The starting design is an 86-residue minibinder: SKVRIRPIPPSPEEMAEQMRDIMSKFISEDDVNKIMDKIKEEFKKGGEKSIMNLLAIQTGFDYIKDHANNPEIVKKRALKLLKLLQ

Its target is the Bacillus phage SPbeta YonK domain-containing protein from Paenibacillus: MEKLTSYMHKRLRIVTKDDEVFEGEAISYEVGEMEDRDYDSIGLDQSSHVAMIDEPDIKSIEVIE

Predicted complex (target, then binder):
Amino acid sequence: MEKLTSYMHKRLRIVTKDDEVFEGEAISYEVGEMEDRDYDSIGLDQSSHVAMIDEPDIKSIEVIE
Amino acid sequence: SKVRIRPIPPSPEEMAEQMRDIMSKFISEDDVNKIMDKIKEEFKKGGEKSIMNLLAIQTGFDYIKDHANNPEIVKKRALKLLKLLQ
């Protein structure tokens, strides 16, 4: 898997390990070290909010334009 | 899977001003200025390392905002930002 940070500002389709699908532009990011975690998280724009997805929960990421 | 819901982030400029307002209550002016100056430098530089630094700053700021009335949390995260930015 590519570095999670490389997906920032791209439109993504993320499938979680429990097979939920999220689409949106990556507009937020959490550096886990700042939260005393050993994983990062990426946030997809859902218009009214950001959906923050933890890296361990990611099954796949696809850039969709 | 439990996806967390977060607010749409403010602009980098707005975030920087909000950080200054919160941090100034609990840490020295010198330390606040160091953090703010580094943020300005990172915005001007660009590149992969600068992007990572800005993402770490944004993460620390979000945590500070969530706990803005807790001096120990604000101080701890502000010091962590200073260490990261050295």

The binder meets the target in two main places. Its N-terminal strand pairs with a target strand, Arg4 and Arg6 making backbone hydrogen bonds to target Met52 and Val50. Its third and fourth helices lie over the target stretch from Tyr29 to Asp36.

All structures and binding effects described here come from computational prediction, not from laboratory tests. Each candidate is compared with the reference, the best design so far, beginning with the starting design.

What is the net effect on binding of changing binder Thr59 to Arg?

Prediction: A large net loss. Thr59, on the third helix, nestles among target Glu30, Val31, Met34 and Glu35 and hydrogen-bonds to the backbone of Val31. With arginine, the binder cannot be placed reliably. The glutamates might seem to invite a positive charge, but the site is probably too cramped for so long a side chain.

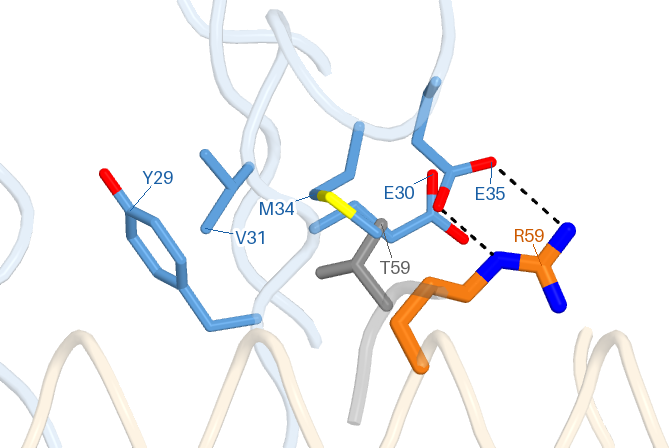
Thr59 to Arg, with the old side chain gray, the new one orange and target residues, including Glu30, Val31 and Met34, blue. Dashes in these pictures mark polar contacts in a single prediction; the description keeps to bonds found in a majority of the models.

Weaker or stronger: the binder with Pro9 changed to Phe?

Prediction: Much weaker. Pro9, in the loop after the binder's strand, only grazes target Ile27 and Val50. Phenylalanine could in principle cover these hydrophobic residues, yet no dependable complex emerges. The loop may need proline's rigidity, or the ring may not fit.

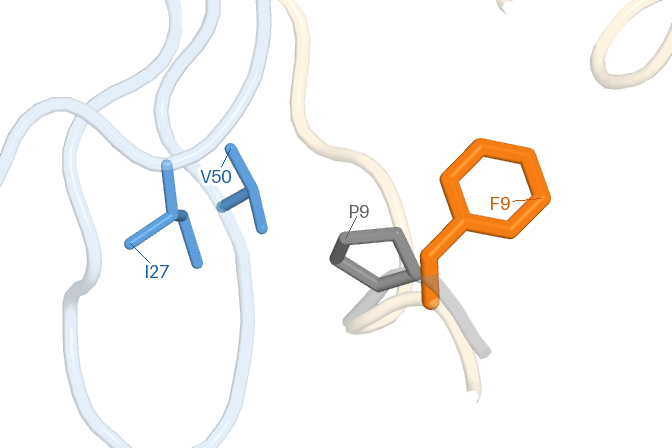
Pro9 to Phe, near target Ile27 and Val50.

Is it correct to say that changing binder Thr59 to Val improves on the reference?

Prediction: Incorrect; the candidate underperforms badly. Valine has nearly threonine's shape but lacks its hydroxyl, and the binding arrangement becomes uncertain. This suggests that filling the space is not enough, and that the hydrogen bond to the backbone of target Val31 matters.

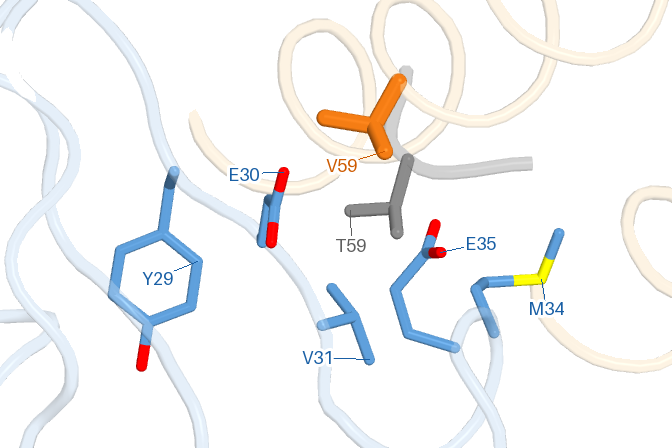
Thr59 to Val, beside target Glu30, Val31, Met34 and Glu35.

Relative to the reference, is the binder tighter or looser with Arg4 changed to Glu?

Prediction: Far looser. From the binder's strand, Arg4 forms salt bridges with target Glu30 and Asp54, hydrogen-bonds to Ser41 and rests on target Met52, although target Arg37 is close by. Glutamate leaves no convincing bound structure, plausibly because it turns attraction to the acidic residues into repulsion.

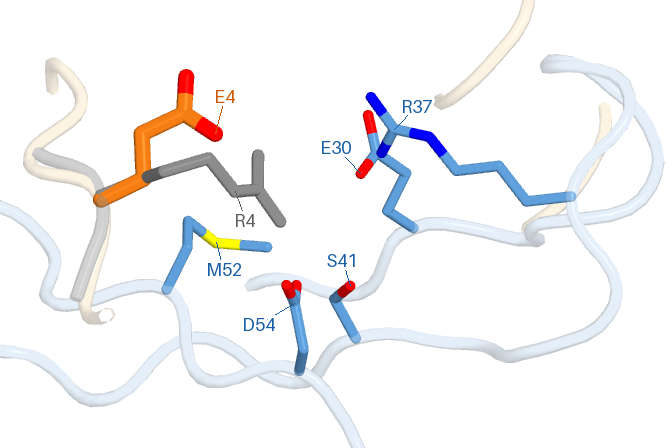
Arg4 to Glu, among target Glu30, Arg37, Ser41, Met52 and Asp54.

What is the net effect of changing binder Ser1 to Asn?

Prediction: A net loss in binding. The N-terminal serine makes a backbone hydrogen bond to target Asp18. Asparagine lies against target Asp57 instead, and binder Ile8 loses touch with target Ser48, hinting that the whole N-terminal segment shifts.

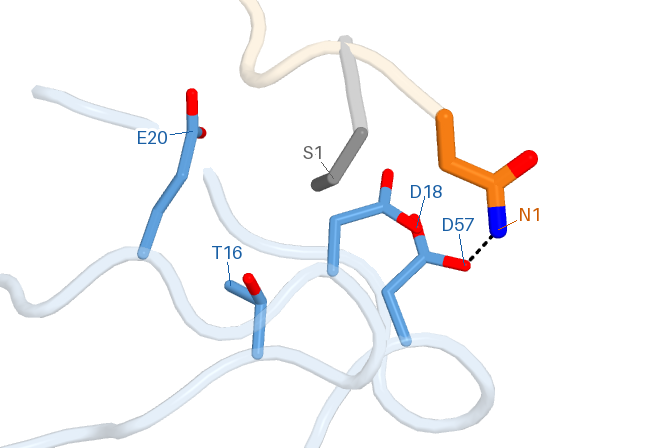
Ser1 to Asn, near target Thr16, Asp18, Glu20 and Asp57.

Weaker or stronger: the binder with Ile8 changed to Pro?

Prediction: Weaker. Either residue at this loop position sits against target Ser48 and His49, so the contacts do not explain the loss. Proline may restrict the backbone unfavorably as it leaves the strand.

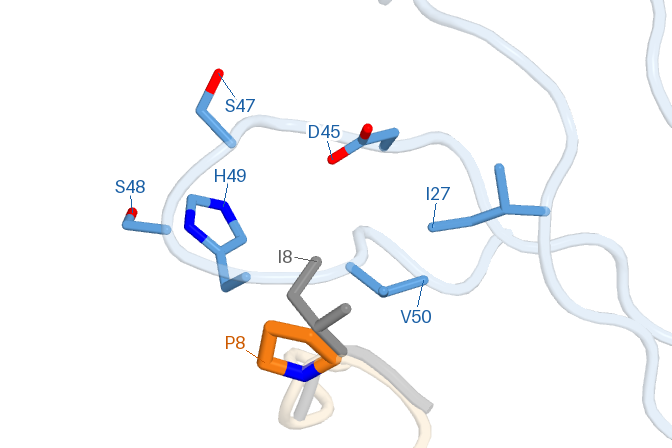
Ile8 to Pro, beside target Ser47, Ser48, His49 and Val50.

Does the candidate with binder Ala56 changed to Ile outperform the reference?

Prediction: Yes, and it becomes the new reference. Alanine, on the third helix, touches only target Val31, whereas isoleucine also reaches Met34, probably filling out a hydrophobic patch. Elsewhere, binder Gln58 gains a hydrogen bond to the backbone of target Tyr29, and binder Leu84 settles against target Glu33 and Met34. In exchange, binder Glu48 loses its salt bridge to target Lys3, and binder Met52 leaves target Thr5.

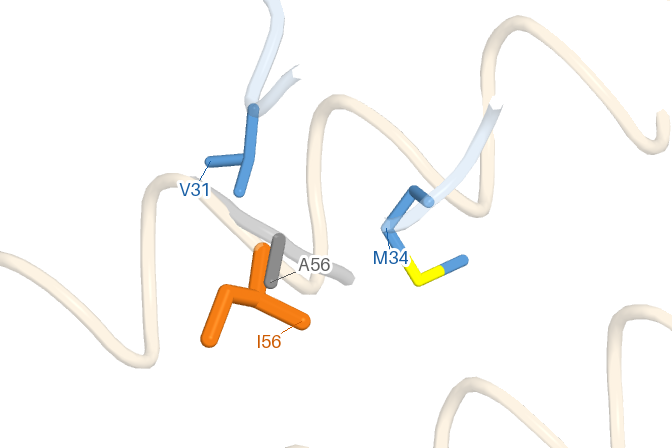
Ala56 to Ile, beside target Val31 and Met34.

Is binding tighter or looser when binder Arg77 is changed to Ala?

Prediction: Tighter, so this change joins Ile56 in the reference. Before the change, Arg77 on the fourth helix forms a salt bridge with target Asp36; alanine merely brushes target Met34. Meanwhile binder Arg6 gains a salt bridge to target Glu30, though binder Asp62 also comes near that like charge. The lost bridge may be dispensable because binder Lys76 and Lys80 pair with Asp36 in the new design.

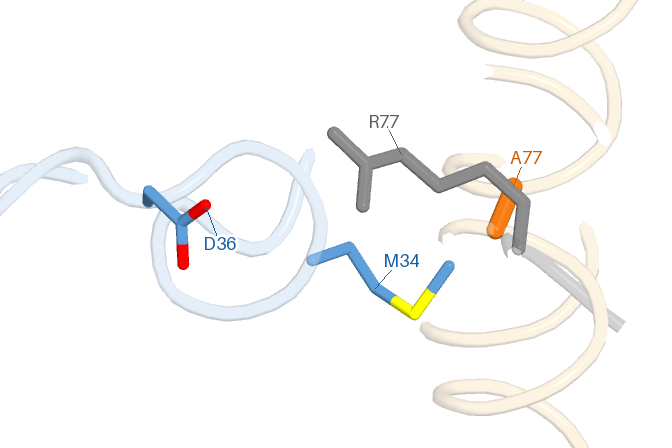
Arg77 to Ala, near target Met34 and Asp36.

What is the net effect on binding when binder Arg4 is changed to Gln?

Prediction: A large net loss. Glutamine preserves the backbone pairing with target Met52 but none of arginine's side-chain contacts, and binder Leu55 parts from target Met8. Strand pairing alone appears insufficient here.

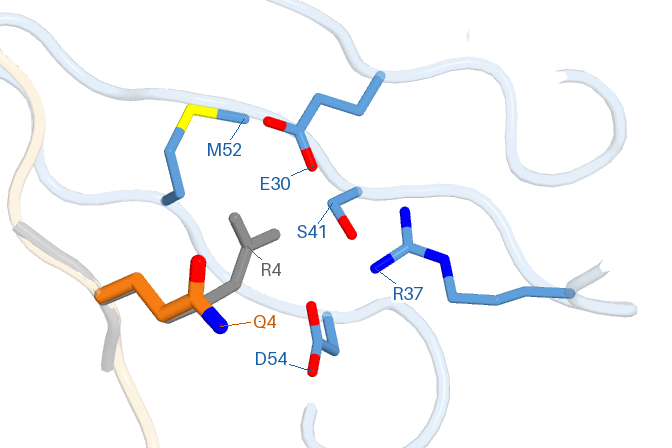
Arg4 to Gln, among target Glu30, Ser41, Met52 and Asp54.

Weaker or stronger: the binder with Asp21 changed to Pro?

Prediction: Weaker. Neither residue keeps a lasting contact with the target, but the position lies in the first helix, which proline is likely to distort. An indirect effect would fit the losses elsewhere: binder Arg6, Leu55 and Gln58 give up their interactions with target Glu30, Met8 and Tyr29, respectively.

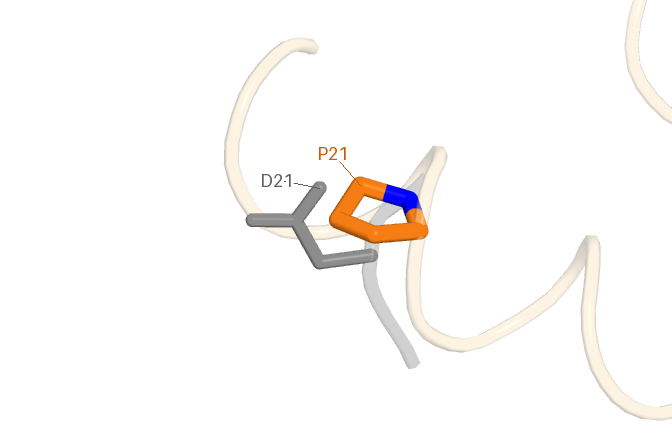
Asp21 to Pro, with no target residue close enough to draw.

Is it correct to say that changing binder Met52 to Leu improves on the reference?

Prediction: Incorrect; performance is about on par, and methionine stays. In the reference, this third-helix residue leans on target Val31. Leucine hardly reaches it, and binder Gln58 loses its hydrogen bond to target Tyr29, so neither contact seems decisive.

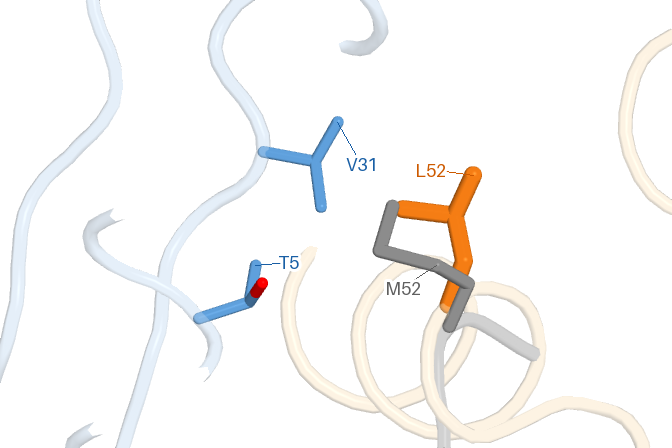
Binder Met52 to Leu, near target Thr5 and Val31.

Relative to the reference, is the binder tighter or looser with Arg6 changed to Tyr?

Prediction: Far looser. Besides pairing with the backbone of target Val50, Arg6 lies across target Met52 and forms a salt bridge with Glu30. Tyrosine yields no reliable complex, perhaps because a rigid, neutral ring offers neither the charge nor the flexible reach.

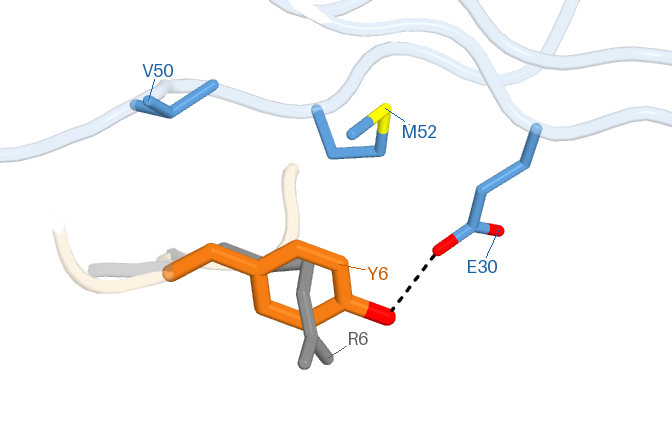
Arg6 to Tyr, beside target Glu30, Val50 and Met52.

What is the net effect of changing binder Thr59 to Phe?

Prediction: A large net loss in binding. Threonine's close fit against target Glu30, Val31, Met34 and Glu35 gives way to an uncertain placement. Phenylalanine both adds bulk and removes the hydroxyl, combining the likely faults of arginine and valine.

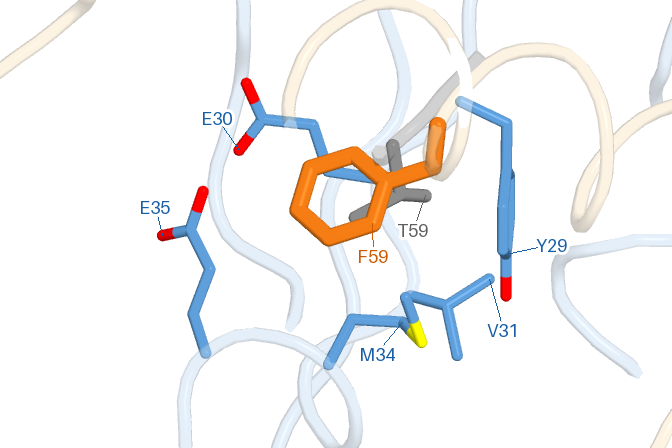
Thr59 to Phe, beside target Glu30, Val31, Met34 and Glu35.

Weaker or stronger: the binder with Arg6 changed to Gln?

Prediction: Much weaker. Glutamine retains the strand pairing and the contact with target Met52, but the salt bridge to target Glu30 becomes a hydrogen bond. Binder Gln58 also loses its bond to target Tyr29, while binder Asp62 no longer crowds Glu30. Polarity seems a poor substitute for positive charge.

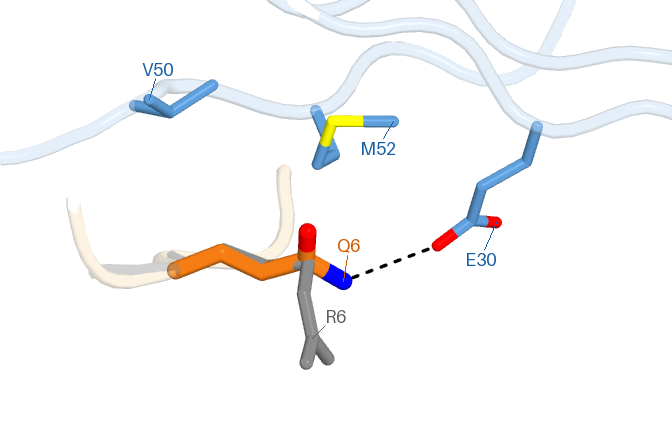
Arg6 to Gln, beside target Glu30, Val50 and Met52.

Does the candidate with binder Ser1 changed to Ile outperform the reference?

Prediction: No; it underperforms. Isoleucine keeps the backbone hydrogen bond to target Asp18 and adds contact with target Lys17, Asp18 and Asp57. No lost contact explains the result, though these charged neighbors may be poor company for a hydrophobic side chain.

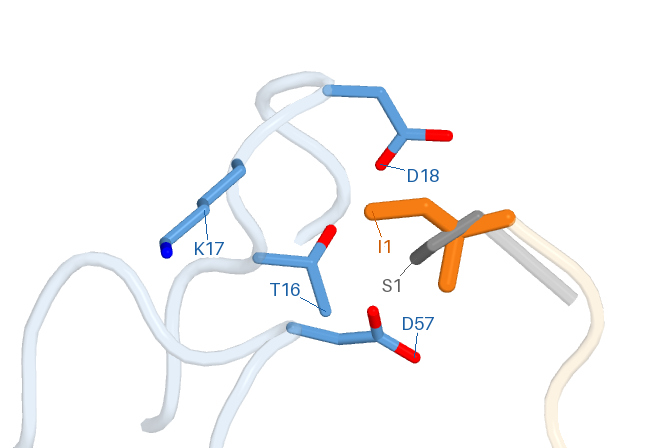
Ser1 to Ile, near target Thr16, Lys17, Asp18 and Asp57.

Is binding tighter or looser when binder Arg6 is changed to Phe?

Prediction: Far looser. As with tyrosine, the binder has no well-defined position on the target. A ring might suit target Met52, but it cannot replace arginine's salt bridge to target Glu30.

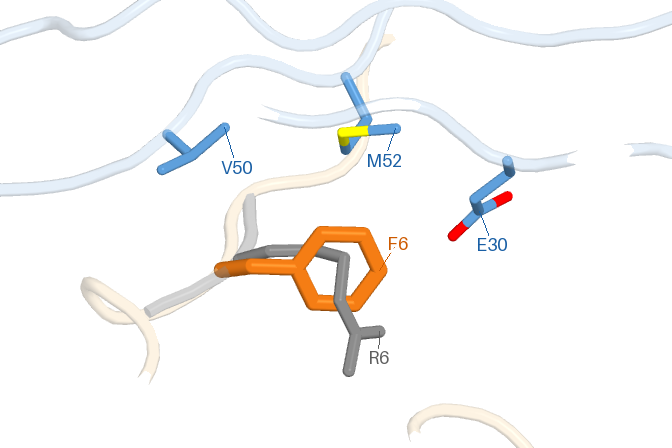
Arg6 to Phe, beside target Glu30, Val50 and Met52.

What is the net effect on binding of changing binder Tyr63 to Trp?

Prediction: Essentially none, so tyrosine stays. Tyr63, on the third helix, rests against target Glu35, and the larger tryptophan extends to Met34 as well. The position appears to accept either aromatic ring, with little reward for the extra surface.

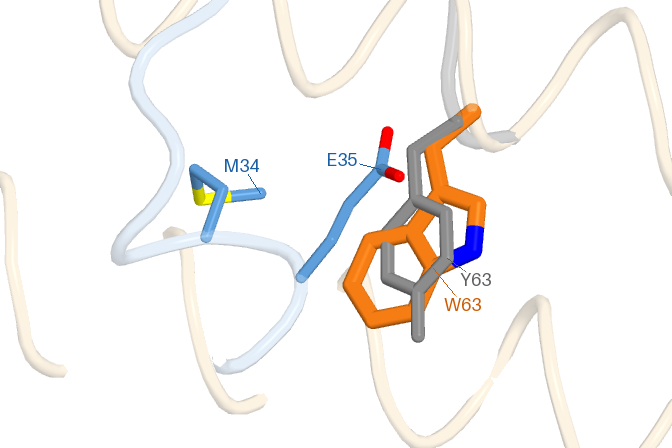
Tyr63 to Trp, beside target Met34 and Glu35.

Weaker or stronger: the binder with Arg6 changed to His?

Prediction: Much weaker. Histidine maintains the backbone bond to target Val50 and the contact with target Met52, losing only the salt bridge to Glu30. Because histidine is shorter and mostly neutral, this points to the charge pair as arginine's main contribution.

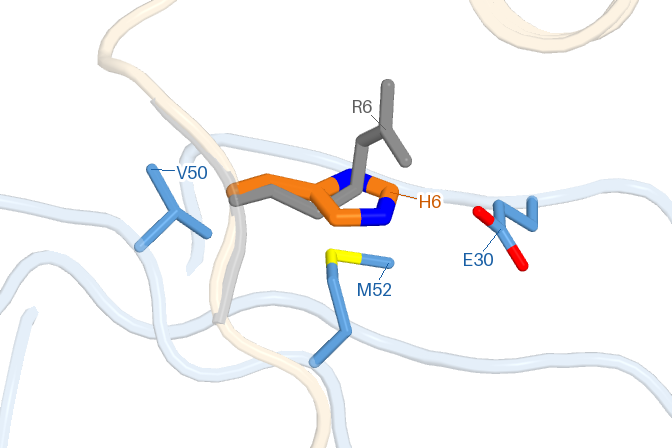
Arg6 to His, beside target Glu30, Val50 and Met52.

Is it correct to say that changing binder Arg4 to Leu improves on the reference?

Prediction: Incorrect; the candidate underperforms. Leucine keeps just the backbone pairing with target Met52, and cannot make arginine's polar links to target Glu30, Ser41 and Asp54. The loss is smaller than with glutamine, a difference the contacts at this position do not explain.

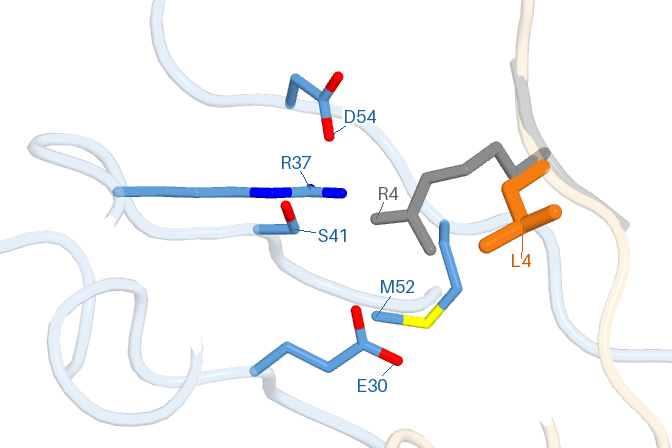
Arg4 to Leu, among target Glu30, Ser41, Met52 and Asp54.

The best design overall carries Ala56 to Ile and Arg77 to Ala, has a confidently modelled interface, and is predicted to bind far better than the start: SKVRIRPIPPSPEEMAEQMRDIMSKFISEDDVNKIMDKIKEEFKKGGEKSIMNLLIIQTGFDYIKDHANNPEIVKKAALKLLKLLQ

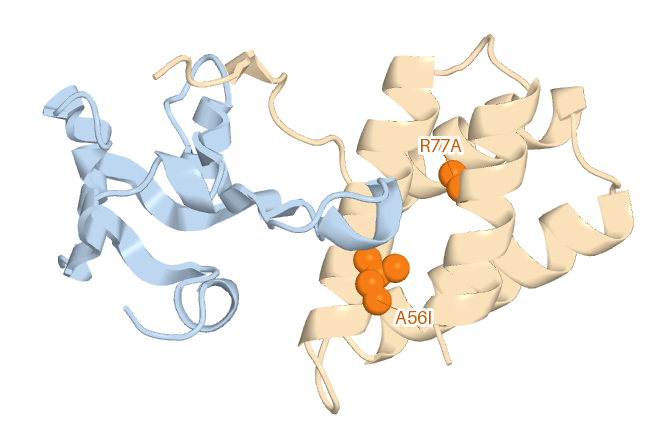
The final complex, with the target pale blue, the binder pale orange and the changed side chains, Ile56 and Ala77, as orange spheres.

The predictions favor a binder that pairs a strand with target Val50 and Met52 and presents arginines at positions 4 and 6, both reaching target Glu30 and the former also Asp54. On the third helix, they favor a small hydroxyl-bearing threonine at 59, bonded to the backbone of target Val31, and a hydrophobic isoleucine at 56, covering target Val31 and Met34. Alanine is preferred to arginine at binder position 77, while 52 tolerates leucine and 63 tolerates tryptophan.

The changes to avoid in the binder, by these predictions, are removing the positive charge at 4 or 6, enlarging Thr59 or dropping its hydroxyl, putting proline at 8 or 21, replacing Pro9 with phenylalanine, and exchanging Ser1 for asparagine or isoleucine.